The target, a TfoX/Sxy family protein from Cyanobacteriota, has the sequence: MDPEKVRFRDEMVRCLNQVAPVTARGMFGGYGLYCEGVMFALIAYNTLYFKVDDGNRQDYIDAGMGPFVYEGKGKPIQMSYYQLPETVLNEVPLLAEWVEKSHAAGRRAKQGKKGKRQKAKGRKQIQD

The starting design, a minibinder of 63 residues, reads: SDIEKDLYNFLMLIFDGQSPRKIKRALERIAKKTGLSPESVLEKYFKNKDMVEEILEIVKKAQ

Here is the predicted structure of the unmutated complex.
Amino acid sequence: MDPEKVRFRDEMVRCLNQVAPVTARGMFGGYGLYCEGVMFALIAYNTLYFKVDDGNRQDYIDAGMGPFVYEGKGKPIQMSYYQLPETVLNEVPLLAEWVEKSHAAGRRAKQGKKGKRQKAKGRKQIQD
Amino acid sequence: SDIEKDLYNFLMLIFDGQSPRKIKRALERIAKKTGLSPESVLEKYFKNKDMVEEILEIVKKAQ
Repeated sequence: MDPEKVRFRDEMVRCLNQVAPVTARGMFGGYGLYCEGVMFALIAYNTLYFKVDDGNRQDYIDAGMGPFVYEGKGKPIQMSYYQLPETVLNEVPLLAEWVEKSHAAGRRAKQGKKGKRQKAKGRKQIQD
Repeated sequence: SDIEKDLYNFLMLIFDGQSPRKIKRALERIAKKTGLSPESVLEKYFKNKDMVEEILEIVKKAQ
């Protein structure tokens, strides 16, 4: 086990637990972060990313943050997880707000078979 | 294209930590559309061998 990854995981989980009951689960060389059974964030490459949909994407864009990009054998794919700004991480009331918004995005994703059709009418959220 | 959309959806299920059954179904959808086996889909679109192995383990455990 890479001790730097474990230390980063523990630090992020500790910070996030100031605002919500958060646990980590191992996932593809990184971690998924869960609150009340809903995954709302992930850690990859010692970087913390929060789940984004149309409800909160603009907050990240305004902060100059970008998406986690998967680089496979094809065209790079921008995932709907955006890097959390350090300013947000370092201010508990702001962190609470942004955690809640990503948790809500996670709840929508977990619920949404029929709902994804309605959301996709805007469709800009995926590629474009 | 529909394949790029399906790959995005597949990746989102993976990185959202969704159930093995959902992940398997999304992979089978791509396999059907491309005419490839699930293993060949992963080889064609993914370069990280450790990630491919983890995906295959998830798919093997799906009911």

The site is built largely from target loops. The binder's first helix lies against a hydrophobic surface that includes target Met27, Phe68, Tyr70, Ile77 and Met79, and makes polar contacts with target Lys51, Ser80 and Tyr81. Its third helix hydrogen-bonds to target Lys73, and its fourth gathers around target Phe28. All structures and binding effects here come from computation, not experiment. Each round applies one or more swaps to the template, the best design so far.

Round 1 changes lysine 47 to alanine, in a binder loop resting on target Gly72 and Lys73. With alanine in place, predicted binding stays about level, and the template is kept. Ala47 retains only the Gly72 contact, while binder Lys22 gains a hydrogen bond to the backbone of target Lys110. The long side chain appears dispensable.

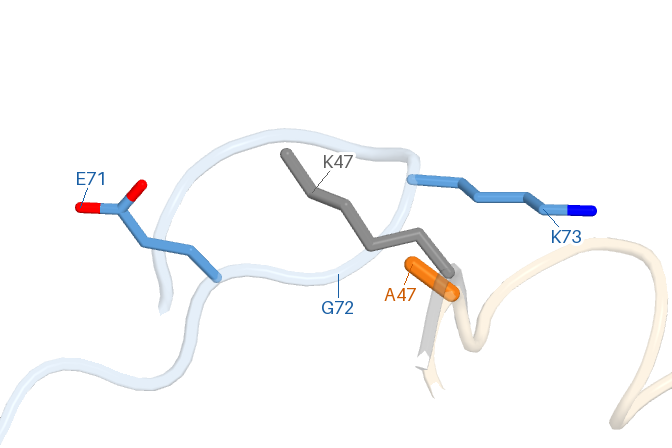
Lysine 47 to alanine beside target Glu71, Gly72 and Lys73, with the old side chain gray, the new one orange and the target blue. Dashes in these pictures mark polar contacts in a single prediction; the description keeps to bonds found in a majority of the models.

Round 2 swaps aspartate 16 to tyrosine, glutamate 43 to asparagine and isoleucine 58 to methionine. Asp16 forms a salt bridge with target Lys51 and a hydrogen bond to Tyr81, Glu43 bonds through its backbone to target Lys73, and Ile58 touches target Phe28. Once these are in the sequence, expected affinity is far lower. No reliable pose emerges; losing the salt bridge is one plausible cause.

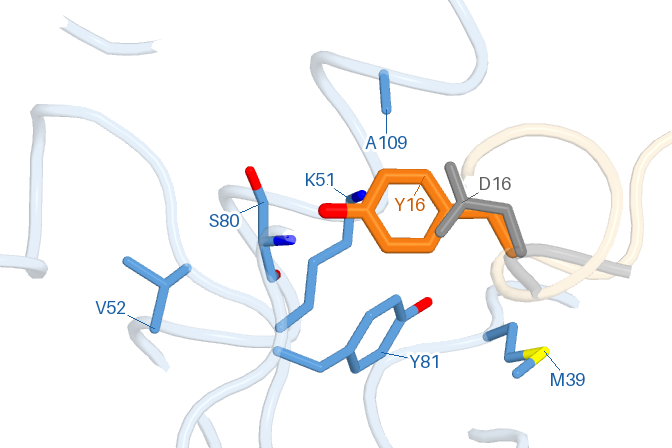
Aspartate 16 to tyrosine, laid onto the template's pose near target Lys51 and Tyr81.

Round 3 changes leucine 11 to phenylalanine, methionine 12 to glutamate and lysine 33 to isoleucine. Leu11 meets target Tyr70, Ile77 and Met79, Met12 lies along target Met79 to Tyr81, and Lys33 has no lasting partner. Their modelled effect is to weaken binding. Phe11 keeps the same neighbours, and Glu12 pairs with target Lys51 and hydrogen-bonds to Ser80, which loses its bond to binder Tyr8. The new polar contacts may not repay the cost of burying a charge, although no swap is isolated.

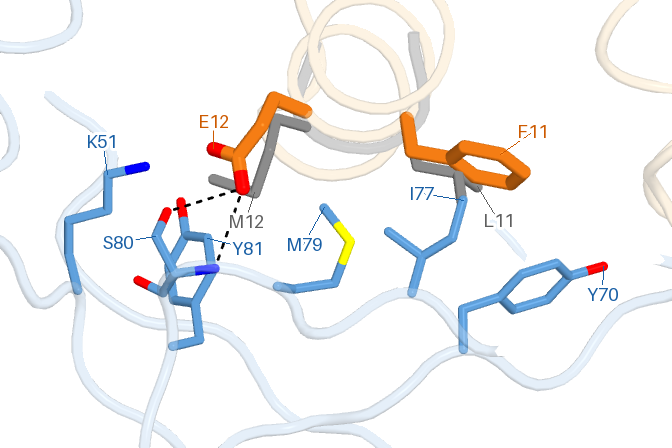
Methionine 12 to glutamate and leucine 11 to phenylalanine, with target Lys51, Tyr70, Met79 and Ser80.

Round 4 swaps leucine 11 to arginine and methionine 12 to histidine, both against target Met79, and glutamate 43 to arginine, beside target Lys73. Following these swaps, predicted binding is greatly reduced. The binder cannot be placed with confidence, perhaps because arginine brings charge into leucine's hydrophobic surroundings.

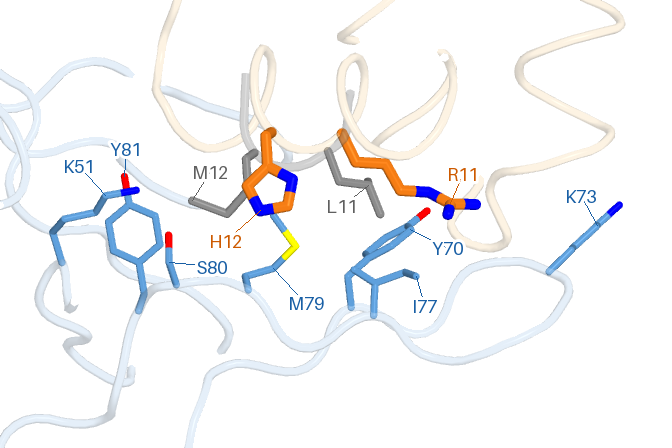
Leucine 11 to arginine and methionine 12 to histidine, with target Tyr70, Ile77 and Met79.

Round 5 changes only aspartate 16 to methionine, replacing the partner of target Lys51 and Tyr81. With methionine in place, computed binding falls steeply, and no dependable pose remains. Methionine cannot reproduce the carboxylate's interactions, which suggests that they anchor the helix.

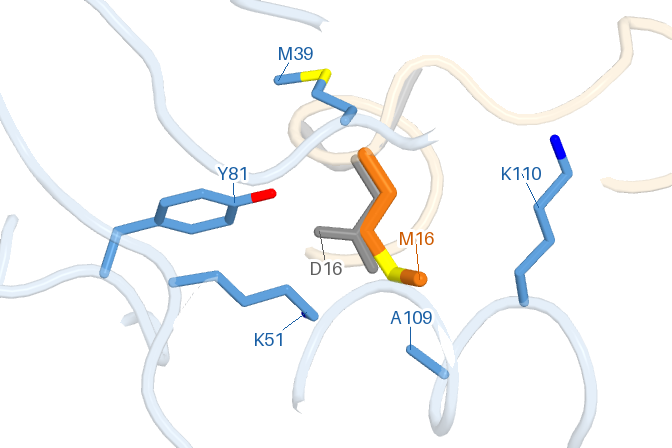
Aspartate 16 to methionine, laid onto the template's pose near target Lys51 and Tyr81.

Round 6 swaps phenylalanine 15 to tyrosine, amid target Met27, Leu42, Phe68, Tyr70 and Met79. Once tyrosine is in the sequence, predicted affinity is higher, and this design becomes the template. The ring keeps all those neighbours except Tyr70. No new hydrogen bond appears, so the contacts leave the gain unexplained.

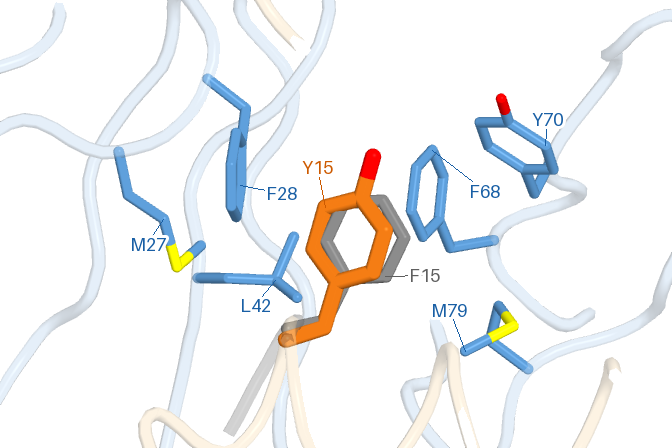
Phenylalanine 15 to tyrosine among target Met27, Leu42, Phe68, Tyr70 and Met79.

Round 7 changes leucine 7 to isoleucine, leucine 13 to phenylalanine and phenylalanine 46 to leucine. Leu7 grazes target Ile77, Leu13 makes no persistent contact, and Phe46 leans on target Tyr70. Their computed effect is to weaken binding severely. Without a trustworthy pose, the loss cannot be traced to any one swap.

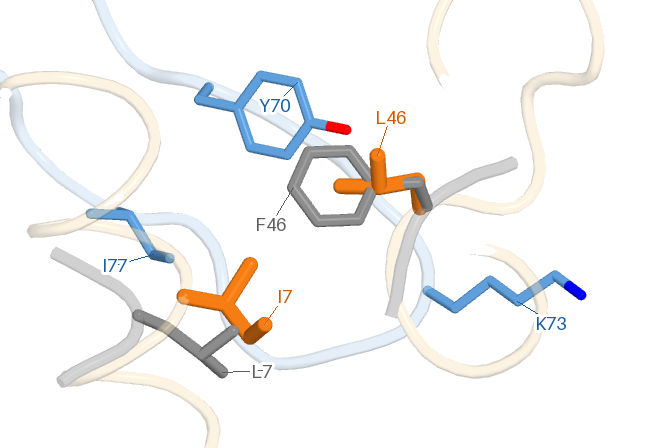
Phenylalanine 46 to leucine and leucine 7 to isoleucine, laid onto the template's pose near target Tyr70, Lys73 and Ile77.

Round 8 swaps tyrosine 8 to leucine, where the first helix touches target Ile77 and hydrogen-bonds to Ser80. Following the swap, modelled binding is reduced. Leu8 meets target Ile77 and Met79, while binder Tyr15 and Gln18 reach target Phe28 and Ala109 respectively. These additions apparently fail to offset the lost bond to Ser80.

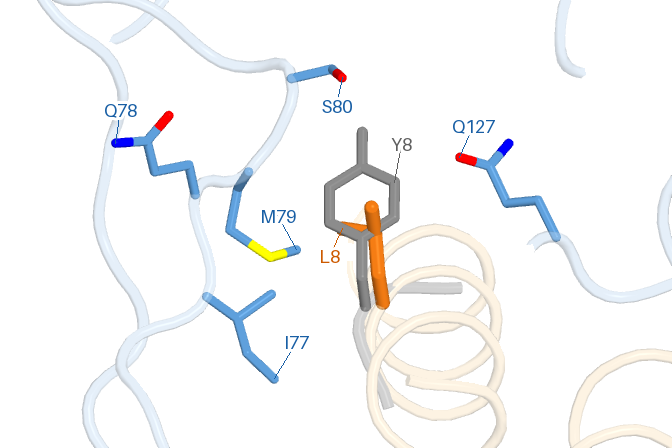
Tyrosine 8 to leucine beside target Ile77, Met79 and Ser80.

Round 9 changes isoleucine 14 to tyrosine, a first-helix position facing target Phe28. With tyrosine in place, predicted binding falls. Tyr14 meets target Met27 instead, and Phe28 exchanges its packing with binder Glu54 and Ile55 for Asn48 and Asp50. The larger ring probably disturbs the fit around Phe28.

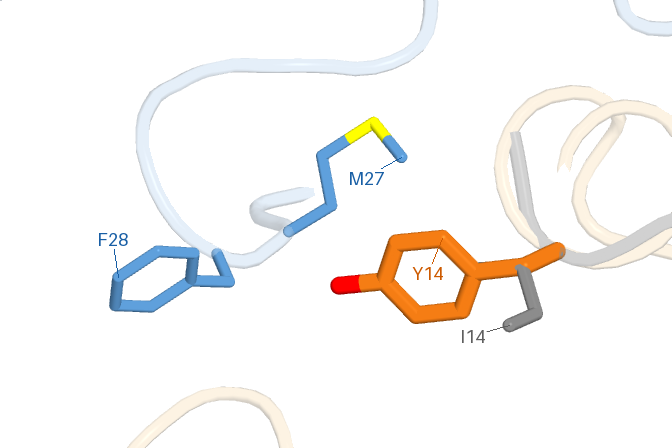
Isoleucine 14 to tyrosine beside target Met27 and Phe28.

Round 10 swaps lysine 44 to tryptophan, where the third helix brushes target Lys73. Once tryptophan is in the sequence, expected affinity is far lower, and the pose is uncertain. So slight a contact explains little, though the bulky ring might disrupt the neighbouring backbone bonds to Lys73.

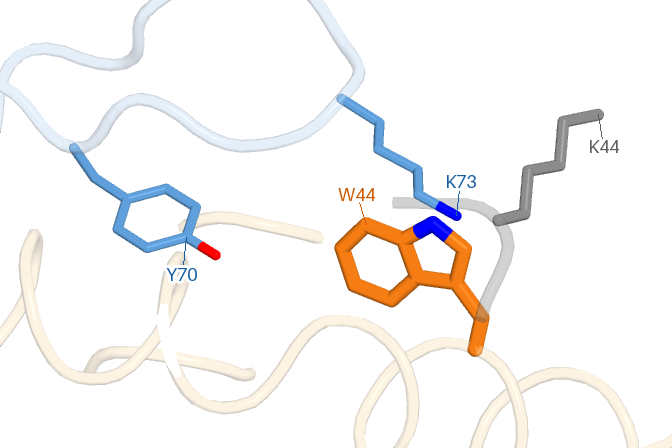
Lysine 44 to tryptophan, laid onto the template's pose near target Tyr70 and Lys73.

Round 11 changes leucine 11 to phenylalanine, lysine 44 to aspartate and glutamate 54 to valine. Leu11 sits on the hydrophobic surface, Lys44 skims target Lys73, and Glu54 both rests against target Phe28 and bonds to its backbone. Together they are predicted to weaken binding sharply. No convincing pose is found; valine's side chain cannot make that bond, but any of the swaps may contribute.

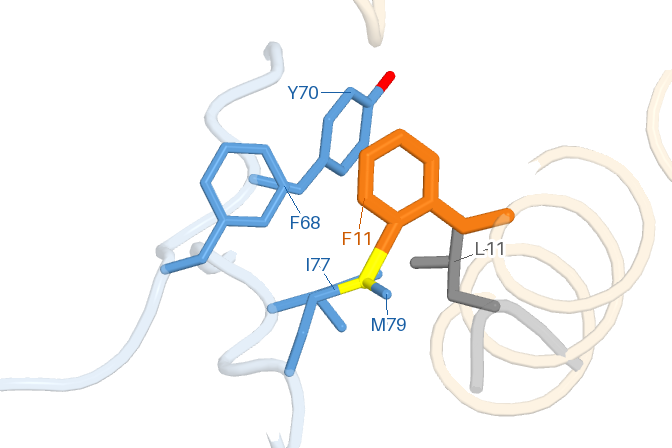
Leucine 11 to phenylalanine among target Phe68, Tyr70, Ile77 and Met79.

Round 12 swaps isoleucine 14 to alanine, again opposite target Phe28. Following the swap, computed binding is enhanced, and alanine joins Tyr15 in the template. Ala14 still touches Phe28, and binder Tyr15 now reaches it too. Taken with round 9, this suggests that a small side chain leaves the target's ring room to settle.

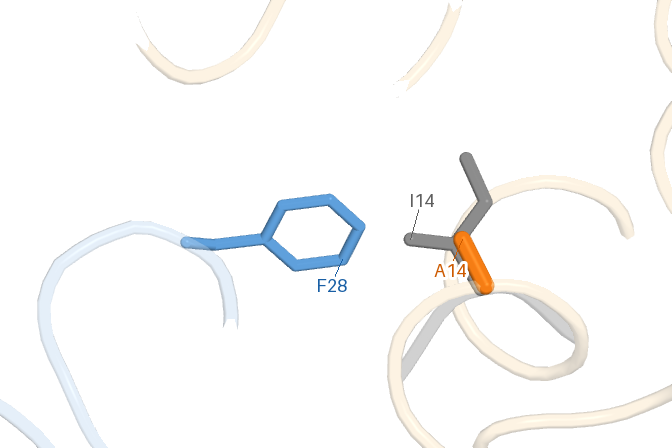
Isoleucine 14 to alanine beside target Phe28.

Round 13 changes tyrosine 15 to phenylalanine, glutamine 18 to asparagine and isoleucine 23 to valine. Tyr15 contacts target Met27, Phe28, Leu42, Phe68 and Met79, Gln18 grazes target Ala109 and Lys110, and Ile23 has no stable contact. With these in place, predicted binding falls steeply. Phe15 loses target Leu42, and Asn18 holds no steady partner. The direction agrees with round 6, but the reversal need not account for the whole loss.

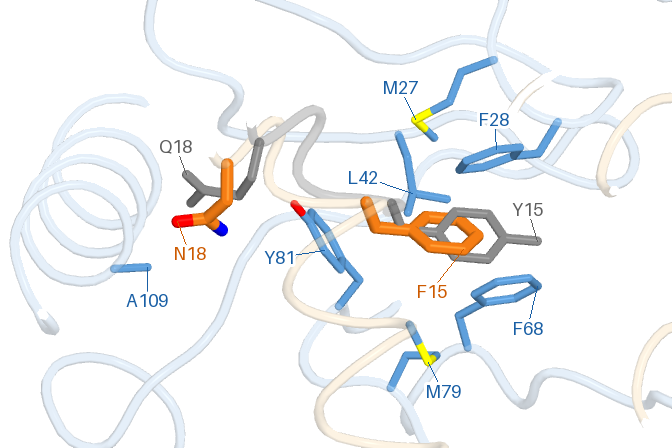
Tyrosine 15 to phenylalanine and glutamine 18 to asparagine, with target Phe28, Leu42, Phe68 and Ala109.

Round 14 swaps lysine 22 to arginine, where the second helix just reaches target Lys110. Once arginine is in the sequence, modelled affinity is essentially unchanged, and the template stands. Arg22 hydrogen-bonds to the backbone of target Ala109, a peripheral contact that may gain little over bonding to water.

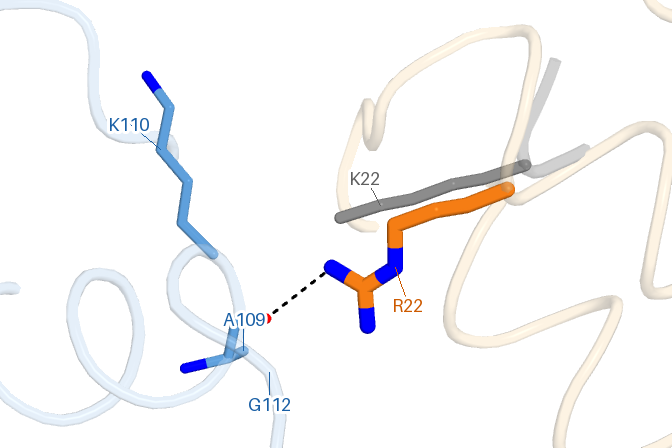
Lysine 22 to arginine near target Ala109, Lys110 and Gly112.

Round 15 changes tyrosine 8 to lysine, methionine 12 to glutamine and phenylalanine 46 to isoleucine. Tyr8 contacts target Ile77 and Ser80, Met12 target Met79 to Tyr81, and Phe46 target Tyr70. Their predicted effect is to strengthen binding, and all three enter the template. Lys8 stays against Ile77, Gln12 hydrogen-bonds to both backbone and side chain of Ser80, and Ile46 only brushes target Tyr70 and Lys73. Binder Leu11 and Tyr15 lose target Ile77 and Leu42 respectively. Glutamine may take over Tyr8's polar role without the charge that glutamate brings in round 3, but no swap can be credited alone.

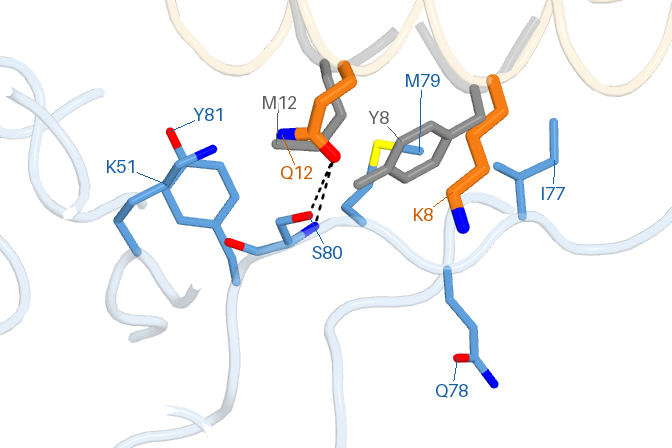
Methionine 12 to glutamine and tyrosine 8 to lysine, with target Ile77, Met79, Ser80 and Tyr81.

Round 16 swaps lysine 47 to arginine, in the binder loop touching target Gly72. Following the swap, computed binding is practically unaltered, so lysine stays. Arg47 adds a hydrogen bond to the Gly72 backbone, yet, as with alanine, this side chain seems to matter little.

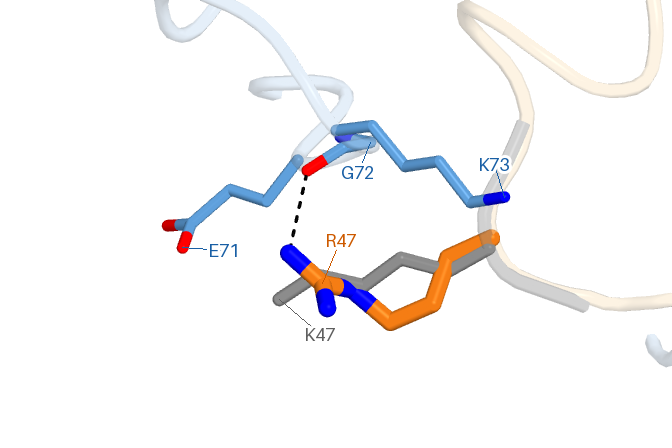
Lysine 47 to arginine beside target Glu71, Gly72 and Lys73.

The best design is that of round 15, carrying Lys8, Gln12, Ala14, Tyr15 and Ile46. It is predicted to bind far better than the start, through a confidently modelled interface. Its sequence is: SDIEKDLKNFLQLAYDGQSPRKIKRALERIAKKTGLSPESVLEKYIKNKDMVEEILEIVKKAQ

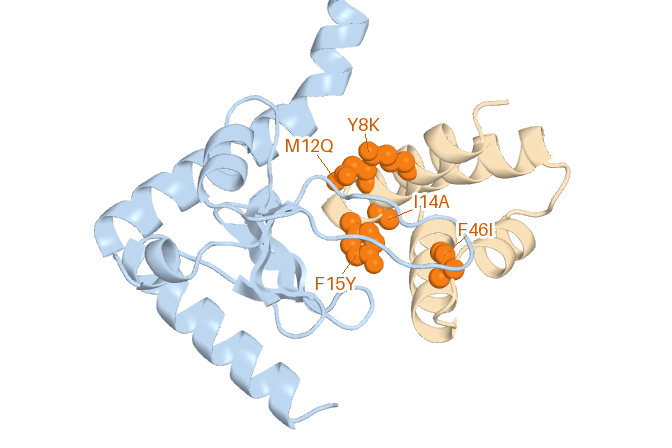
The whole final complex, with the target pale blue, the binder pale orange and side chains that differ from the start as orange spheres.

The predictions favor a binder whose first helix carries both hydrophobic and polar contacts. Binder Leu11 and Tyr15 cover the surface around target Tyr70 and Met79, with tyrosine preferred to phenylalanine at 15. Binder Asp16 supplies a carboxylate for target Lys51 and Tyr81, and Glu4 pairs with target Lys75. Target Ser80 appears to want a neutral hydrogen-bonding partner, such as binder Gln12 in the company of Lys8 and Ile46. Target Phe28 is best served by a small residue at binder position 14, with Met51, Glu54, Ile55 and Ile58 around it, while the binder backbone at 43 and 45 holds target Lys73.

The same predictions argue against removing the charge at binder position 16, placing large aromatic rings at 14 or 44, and leaving target Ser80 without a hydrogen bond. Bulk or charge at binder position 11 is also suspect, though tested only in combination. Extra hydrogen bonds from binder positions 22 and 47, at the rim, bring no clear expected gain.